# Changing an antibody Fv against a RelE/ParE family protein

The target is a plasmid stabilization system protein of the RelE/ParE family, from Lachnospiraceae.

Target sequence: MIYNIISTEEMEILLDECIRYLIFKLKNKGAAQHLLEGVSQIYDMLETNPYVYKISQDYFMKSFEYHEAKVTGMDYVIIYKIVDKNVYILGIFHTLENYENKIRLFWKKDIF

Starting Fv, with heavy and light chains each numbered sequentially: VH: EVQLVESGGGLVQPGGSLRLSCAASGFNPPLRKMSWVRQAPGKGLEWVSVIRGPTRTYYADSVKGRFTISRHNSKNTLYLQMNSLRAEDTAVYYCARINRFQYVWGQGTTVTVSS VL: DIVMTQSPSFLSASVGDRVTITCRASQGDEFNHDAWYQQKPGKAPKLLIYALVLLSSGVPSRFSGSGSGTEFTLTISSLQPEDFATYYCQQEYMRYQMTFGQGTKLEIK

Structure prediction before any mutation:
């Protein structure tokens, strides 16, 4: 079974911010390329196995059945949800930031 | 391996219509962004249209209202319906999948609009 | 309306020269969907640089990209005979609108 991966506008904004930070603030092109490759690998996995990554243990995100996919070898997490045959990629965050709170704020602003 | 193959080009009179097809193989997901880009003889690259997600379509001002981009959900095929064709639409039309992860171009199909 | 202007439009240089091609966008945003392409006659464009600065797989290290905002550059550090081609910059604006520069024809002396 093949799922349709739909990258939301907010996901694209957040990913661009991560890449810009790695390239221009940290001067680390290798990490930026590694992040892009890791996100692509997660998208490929989600096309056939969207349930392979666990639902978030955060109370709010769990109630909406949001899943968390950690980028292999990096401290980044992708948040997504599954609706029928569609996988909506909601955002990417550094694992050390308070991304659960950011998700609540996005929801309150009707960004999702 | 990702591949894009365009077809449907040809000679058409001004005011006529033509439908281009782009067959895609070797990649997922089928709903990721797909684009048409054209190149007039001896000229540069010009973006024509993009479809992203299930329903979002966008067009260059030069073709808006005359061209329609679409895709077939199950055939992995992108279309460009071109109506009210003009001489300035004469170009090689490329199908492209350009996103942050992939930069794939087809070989192009030639459209000539001439009396 | 987004207008992208490459300079120069035509460039003649010798093998071994350092070449710089500059692209300016009339509007820009802060994200990095900028790219550089090489195109030879009768062929589809070939990606050289993506995300402003990242070298595409299989592209020689003599190619590099730099810049930010509304101005970015492609540099060839030591021009080779096979680098004769036309070069295009490309920017994606508002995550859907793709714009190309008018092209730079690079001729080897």
């Amino acid at each position: 079974m093949i799922y349709n991966i739909i990258s939301t506008e907010e996901m694209e904004i957040l990913l661009d911010e991560c890449i810009r930070y790695l390239i221009f603030k940290l001067k680390n092109k290798g990490a930026a390329q590694h992040l892009l490759e890791g996100v692509s690998q997660i998208y490929d996995m989600l096309e056939t196995n969207p349930y392979v990554y666990k639902i978030s243990q955060d109370y709010f995100m769990k109630s909406f059945e949001y899943h968390e996919a950690k980028v292999t070898g990096m401290d980044y997490v992708i948040i997504y949800k599954i609706v029928d045959k569609n996988v909506y990629i909601l955002g990417i965050f550094h694992t050390l930031e308070n991304y659960e709170n950011k998700i609540r704020l996005f929801w309150k602003k009707d960004i999702f | 391996e990702v591949q894009l193959v365009e077809s449907g080009g040809g000679l058409v009179q001004p005011g006529g219509s033509l439908r281009l097809s782009c067959a895609a193989s070797g990649f997922n997901p089928p709903l990721r962004k797909m684009s048409w880009v054209r190149q007039a003889p001896g000229k540069g690259l010009e973006w024509v249209s993009v479809i992203r997600g299930p329903t979002r379509t966008y067009y260059a001002d030069s073709v808006k209202g005359r061209f329609t981009i679409s895709r077939h959900n199950s055939k992995n095929t992108l279309y460009l319906q071109m109506n009210s064709l003009r001489a300035e639409d004469t170009a090689v039309y490329y199908c492209a999948r350009i996103n942050r992860f992939q930069y794939v171009w087809g070989q192009g199909t030639t459209v000539t609009v001439s009396s | 309306d987004i207008v992208m202007t490459q300079s120069p439009s035509f460039l003649s240089a010798s093998v071994g020269d350092r070449v710089t091609i500059t692209c300016r966008a009339s509007q820009g945003d802060e994200f990095n969907h900028d790219a550089w392409y090489q195109q030879k006659p009768g062929k589809a464009p070939k990606l050289l640089i993506y995300a402003l600065v990242l070298l595409s797989s299989g592209v020689p290290s003599r190619f590099s990209g730099s810049g930010s905002g509304t101005e970015f550059t492609l540099t060839i550090s030591s021009l080779q005979p096979e680098d004769f081609a036309t070069y295009y910059c490309q920017q994606e604006y508002m995550r859907y609108q793709m714009t190309f520069g008018q092209g730079t024809k690079l001729e080897i002396k």

Every structure here, and every gain or loss in binding, is computed rather than measured.

## 1. Light V53L

Light V53, in CDR-L2, rests against target I23 and K29. Does V53L hurt binding?

Yes, it is predicted to hurt badly, and the candidate cannot be placed reliably on the target. Leucine is also hydrophobic, so its longer, differently branched shape may be the trouble. The starting design remains the template, the best design so far and the basis for the next candidate.

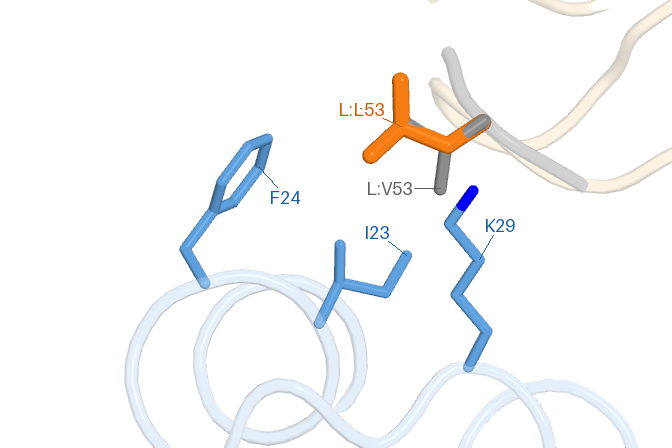
Light V53L beside target I23, F24 and K29, with the old side chain gray, the new one orange and target residues blue. Throughout, dashed lines are the polar contacts of just the one model drawn; a bond that most other predictions lack is treated as absent in the text.

## 2. Heavy F101Y

Heavy F101, in CDR-H3, lies among target L15, L36, V39, S40 and Y43. Might the F101Y candidate be expected to bind more poorly?

Yes; poorer binding is expected, and the template stays. The tyrosine's contacts are uncertain, but its hydroxyl lengthens an already large side chain where room may be limited.

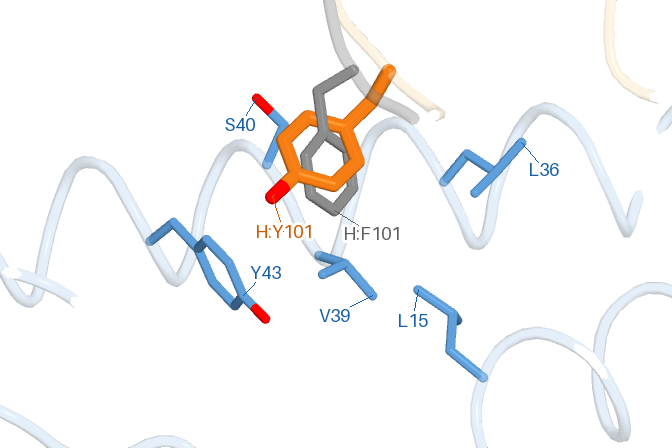
Heavy F101Y among target L15, L36, V39, S40 and Y43.

## 3. Heavy R52I and R100N

Heavy R52, in CDR-H2, forms a salt bridge with target E12. Heavy R100, in CDR-H3, pairs with target D16 and lies against L15 and L36. What happens to binding when the Fv carries R52I and R100N?

Predicted binding deteriorates sharply, no dependable pose emerges, and neither change is kept. Removing positive charges opposite an acidic helix is a plausible cause, though the loss cannot be divided between the changes.

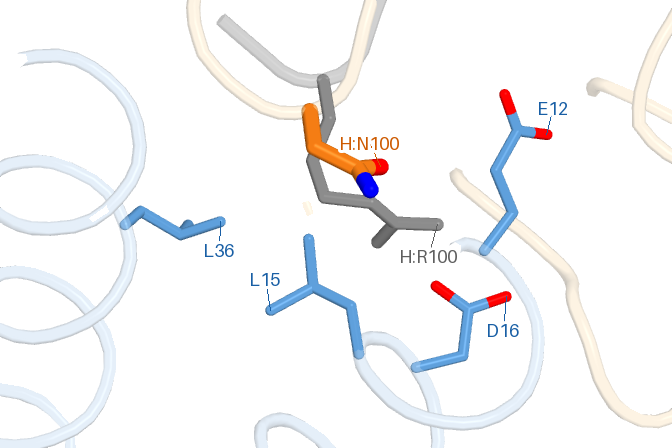
Heavy R100N with target E12, L15, D16 and L36.

## 4. Heavy P54F

Heavy P54, in CDR-H2, touches I6 on a target strand. Does P54F hurt binding?

Yes, modelled binding weakens, so proline stays. The candidate's placement is unclear. A phenyl ring may be too bulky beside the strand, or the loop may rely on proline's rigidity.

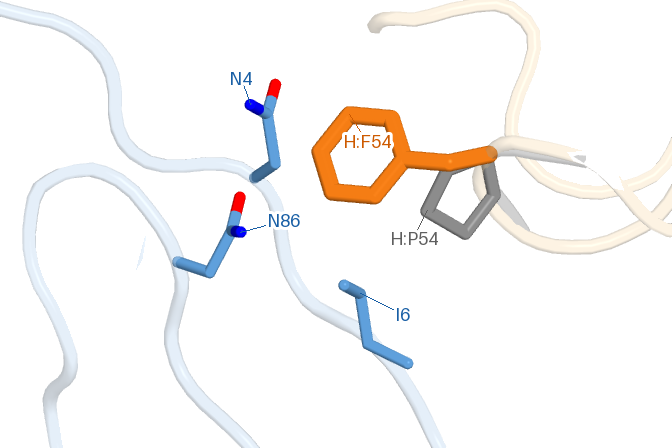
Heavy P54F overlaid near target N4, I6 and N86.

## 5. Light N32D

Light N32, in CDR-L1, only grazes target R20 and F24. Might the N32D candidate be expected to bind more poorly?

Yes; it is expected to bind less well and is set aside. No trustworthy structure shows why. Aspartate could in principle pair with target R20, but the same helix carries D16 and other acids that may repel it.

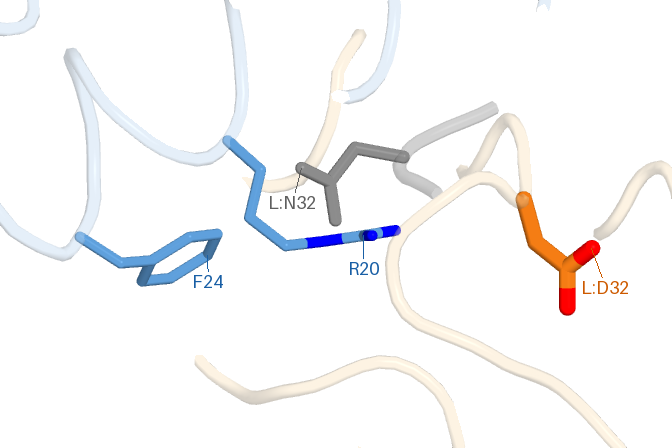
Light N32D overlaid beside target R20 and F24.

## 6. Heavy F101T and light Y50R

Heavy F101 contacts target L15, L36, V39, S40 and Y43, while light Y50, in the framework, hydrogen-bonds to target Q33. What happens to binding with heavy F101T and light Y50R together?

Binding is predicted to fall steeply, and the template is unchanged. The new contacts cannot be resolved. Both aromatic rings go and a charge arrives, so this candidate cannot show whether either ring is needed by itself.

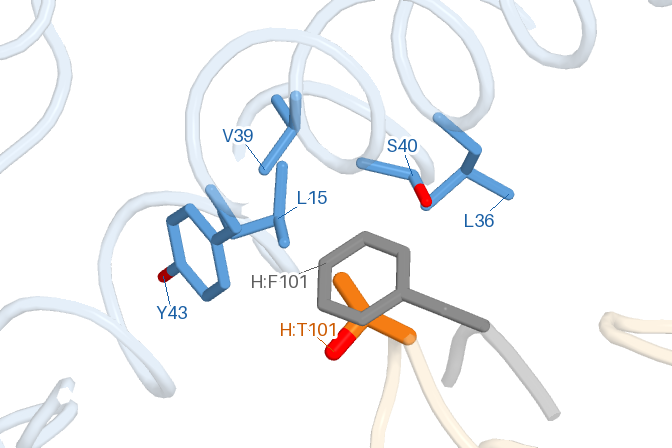
Heavy F101T among target L15, L36, V39, S40 and Y43.

## 7. Heavy L31M and R100G

Heavy L31, in CDR-H1, touches target N4. Heavy R100 lies along target L15 and L36 and forms a salt bridge with D16. Do L31M and R100G hurt binding?

Yes, the computed loss is large, the pose is unsettled, and both are dropped. Glycine removes arginine's charge and packing surface and may loosen CDR-H3. That makes it the likelier cause, in line with candidate 3, although neither candidate isolates heavy R100.

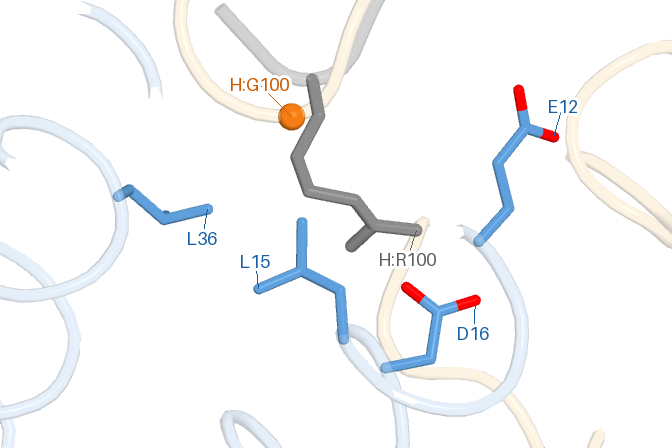
Heavy R100G with target E12, L15, D16 and L36.

## 8. Light R95M

Light R95, in CDR-L3, leans on target E12 and I13 and forms a salt bridge with D16. Might the R95M candidate be expected to bind more poorly?

Yes; far poorer binding is expected, with no reliable complex, so arginine stays. Methionine offers a long, flexible side chain but no charge, which suggests that packing alone does not satisfy this acidic stretch.

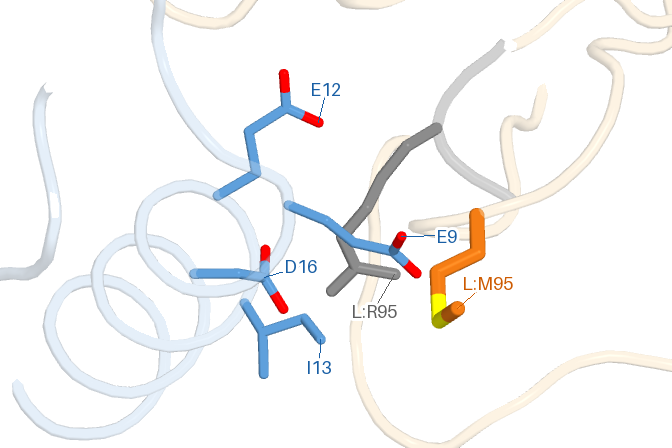
Light R95M facing target E9, E12, I13 and D16.

## 9. Heavy P29V

Heavy P29, in CDR-H1, sits against target I5 and E47. What happens to binding when the Fv carries P29V?

Binding is predicted to deteriorate, and the template holds. Where the valine would sit is uncertain. The residues are similar in size, so the loss may reflect proline's influence on loop shape.

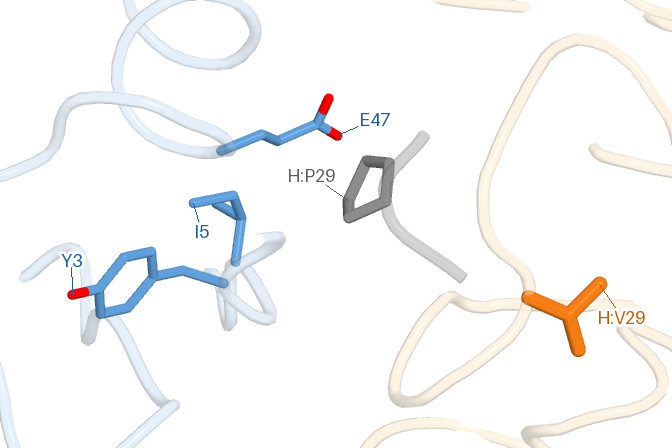
Heavy P29V overlaid near target Y3, I5 and E47.

## 10. Light L54F

Light L54, in CDR-L2, nestles against target I23, K29 and Q33. Does L54F hurt binding?

Yes, predicted binding suffers greatly, and leucine is retained. The candidate finds no convincing position on the target, perhaps because a broad, rigid ring cannot fit where leucine does.

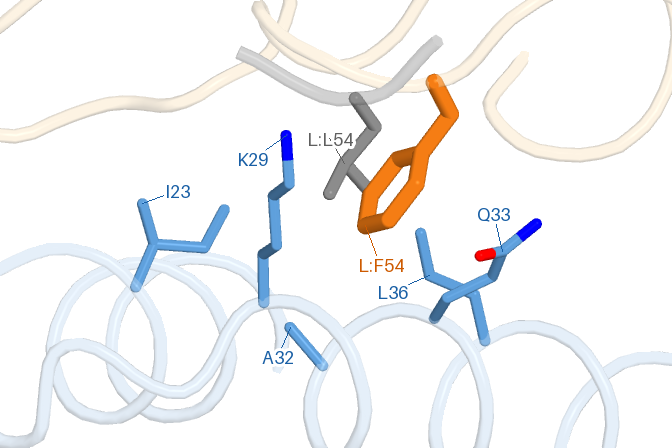
Light L54F with target I23, K29, A32, Q33 and L36.

## 11. Heavy F101N

The ring of heavy F101 covers a largely hydrophobic patch formed by target L15, L36, V39, S40 and Y43. Might the F101N candidate be expected to bind more poorly?

No; it is predicted to bind better and becomes the template. Heavy N101 keeps only the contact with target L36. Elsewhere, heavy P54 loses touch with target I6, and light Y50 loses its hydrogen bond to target Q33. These losses do not explain the gain. Possibly a smaller side chain lets the Fv settle more comfortably, which would fit the setback with tyrosine.

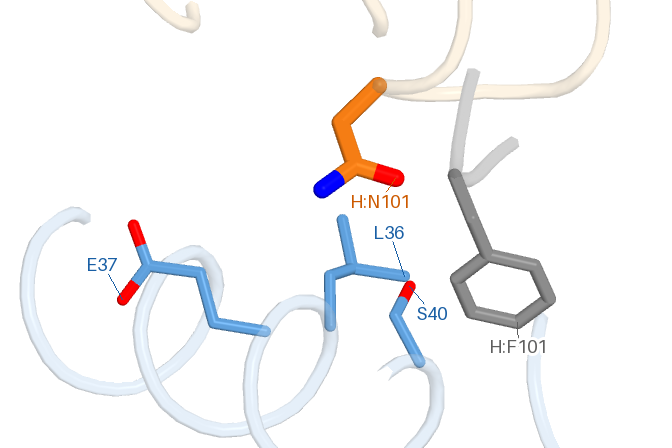
Heavy F101N overlaid beside target L36, E37 and S40.

## 12. Heavy L31S

In the new template, heavy L31 rests on target I6. What happens to binding when the Fv also carries L31S?

Predicted binding improves, and the change joins heavy F101N in the template. Heavy S31 hydrogen-bonds to the backbone of target I5, and heavy P54 regains contact with target I6. A short polar side chain may suit this strand because it can reach exposed backbone without crowding its neighbors.

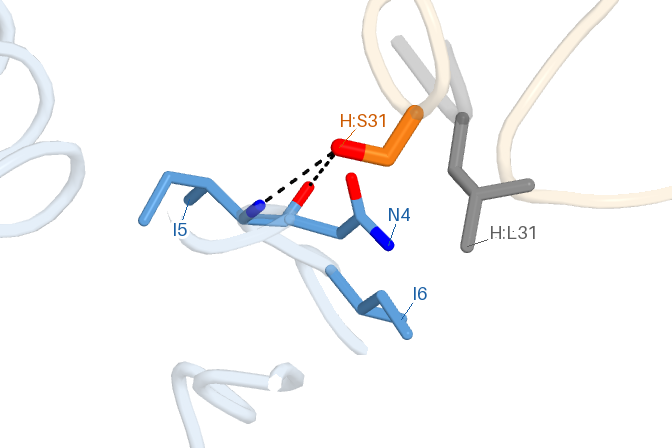
Heavy L31S alongside target N4, I5 and I6.

## 13. Light L54W

Light L54 still meets target I23, K29 and Q33. Does L54W hurt binding?

Yes, a large loss is predicted, and the change is discarded. No clear binding arrangement emerges. Together with the phenylalanine result, this suggests that the site has little room for aromatic bulk.

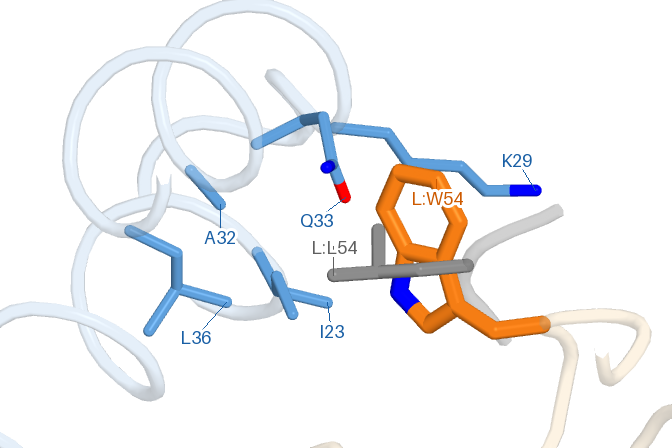
Light L54W with target I23, K29, A32, Q33 and L36.

## 14. Heavy N101R and light V53H

Heavy N101 touches target L36, and light V53 touches target I23 and K29. Might a candidate with heavy N101R and light V53H be expected to bind more poorly?

Yes; much poorer binding is expected, and the template stands. The pose is too uncertain to read. Both changes add bulk where larger residues have already fared worse, so either or both could crowd the interface.

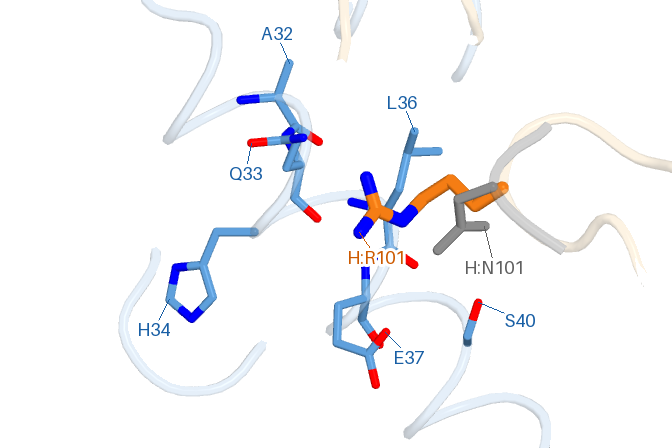
Heavy N101R overlaid near target A32, Q33, H34, L36, E37 and S40.

## 15. Heavy F27A and S31R

In CDR-H1, heavy F27 just brushes target E47, and heavy S31 hydrogen-bonds to the backbone of target I5. What happens to binding with F27A and S31R?

Computed binding declines, so neither is carried forward. Heavy A27 makes no lasting target contact, while heavy R31 trades the backbone bond for packing and a salt bridge with target E47. Heavy N101 gains a hydrogen bond to the backbone of target L36, but light N32 and H33 lose their packing against target F24 and D16, respectively. The Fv may shift at the light chain's expense, or losing the phenylalanine may unsettle CDR-H1. A new salt bridge does not guarantee a net gain.

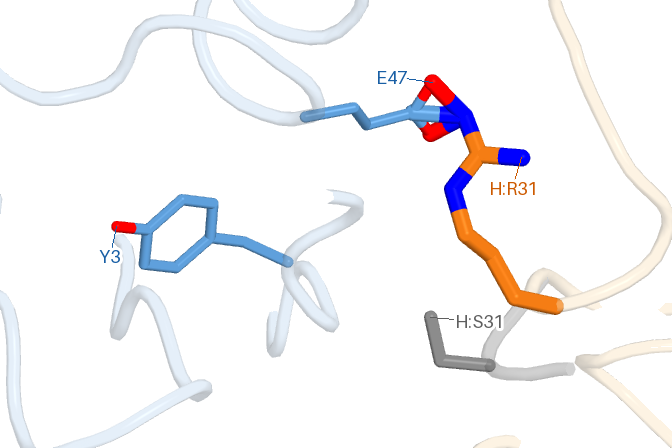
Heavy S31R overlaid beside target Y3 and E47.

## 16. Heavy P30S and light F31L

Heavy P30, in CDR-H1, has only faint contact with target N4. Light F31, in CDR-L1, lies against target D16. Do heavy P30S and light F31L hurt binding?

No, they are predicted to help, and both enter the template. Heavy S30 only skims target N4 and I5. Light L31 now meets target F24, and light N32 gains packing against target R20. Leucine against a phenyl ring seems a better chemical match than phenylalanine against a carboxylate, but serine could also help by relaxing its loop, so neither change earns the credit alone.

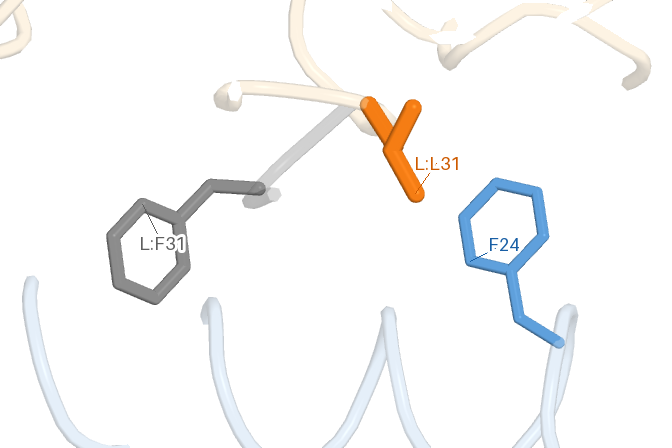
Light F31L overlaid next to target F24.

## 17. Heavy R32I

Heavy R32, in CDR-H1, lies against target Y43 and forms salt bridges with D44 and E47. Might the R32I candidate be expected to bind more poorly?

Yes; weaker binding is expected, and arginine stays. Heavy I32 has no stable target contact. Heavy S30 gains a hydrogen bond to target N4, but the backbone of heavy N28 loses its bond to target E47. Isoleucine probably lacks both the reach and the charge for this acidic patch.

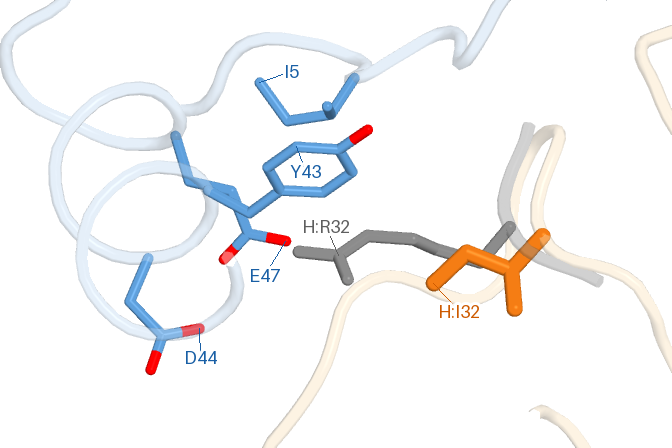
Heavy R32I with target I5, Y43, D44 and E47.

## What this target wants from a binder

The best design is candidate 16, which carries heavy P30S, L31S and F101N with light F31L. It is predicted to bind far better than the starting Fv, and its interface is modelled with confidence.

Final Fv: VH: EVQLVESGGGLVQPGGSLRLSCAASGFNPSSRKMSWVRQAPGKGLEWVSVIRGPTRTYYADSVKGRFTISRHNSKNTLYLQMNSLRAEDTAVYYCARINRNQYVWGQGTTVTVSS VL: DIVMTQSPSFLSASVGDRVTITCRASQGDELNHDAWYQQKPGKAPKLLIYALVLLSSGVPSRFSGSGSGTEFTLTISSLQPEDFATYYCQQEYMRYQMTFGQGTKLEIK

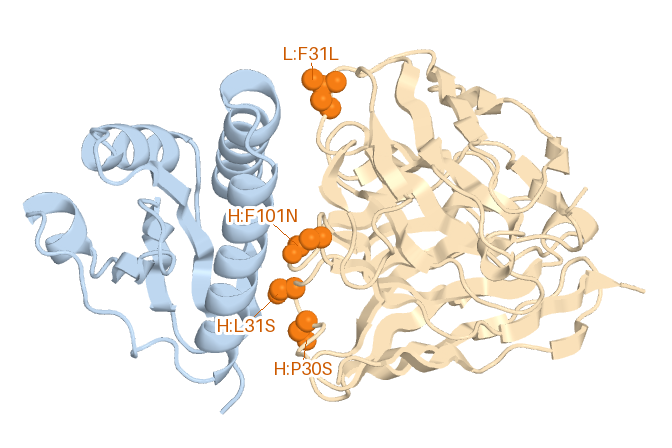
The whole final complex, with the target pale blue, the binder pale orange and side chains that differ from the start as orange spheres.

The predictions favor arginines opposite the target's acidic helices. In the final model, heavy R100 pairs with target E12 and D16 while lying along L15 and L36. Light R95 pairs with target E9 and D16, heavy R52 and R56 with target E9, and heavy R32 with target D44 and E47. The evidence is most direct for light R95 and heavy R32, each changed alone. The charge match remains imperfect, since light E30 sits near target D16 and light R95 near target R20.

Around target I23, F24 and K29, the predictions favor modest aliphatic side chains: valine at light 53 and leucine at light 54, with light L31 and L52 resting on target F24. Small polar residues do best at heavy 31 and 101. Heavy N101 touches target L36, and heavy S31 ends up against target I6, without its earlier backbone bond. Hydrogen bonds complete the interface, including those from heavy N28 to target Y3, N4 and E47, heavy Q102 to target S40, and light N32 and H33 to target D16.

The predictions argue against removing the arginines, enlarging light 53, light 54 or heavy 101, placing aspartate at light 32, or replacing heavy P29 with valine or heavy P54 with phenylalanine. Overall, they favor matching charge and a comfortable fit over added side-chain bulk.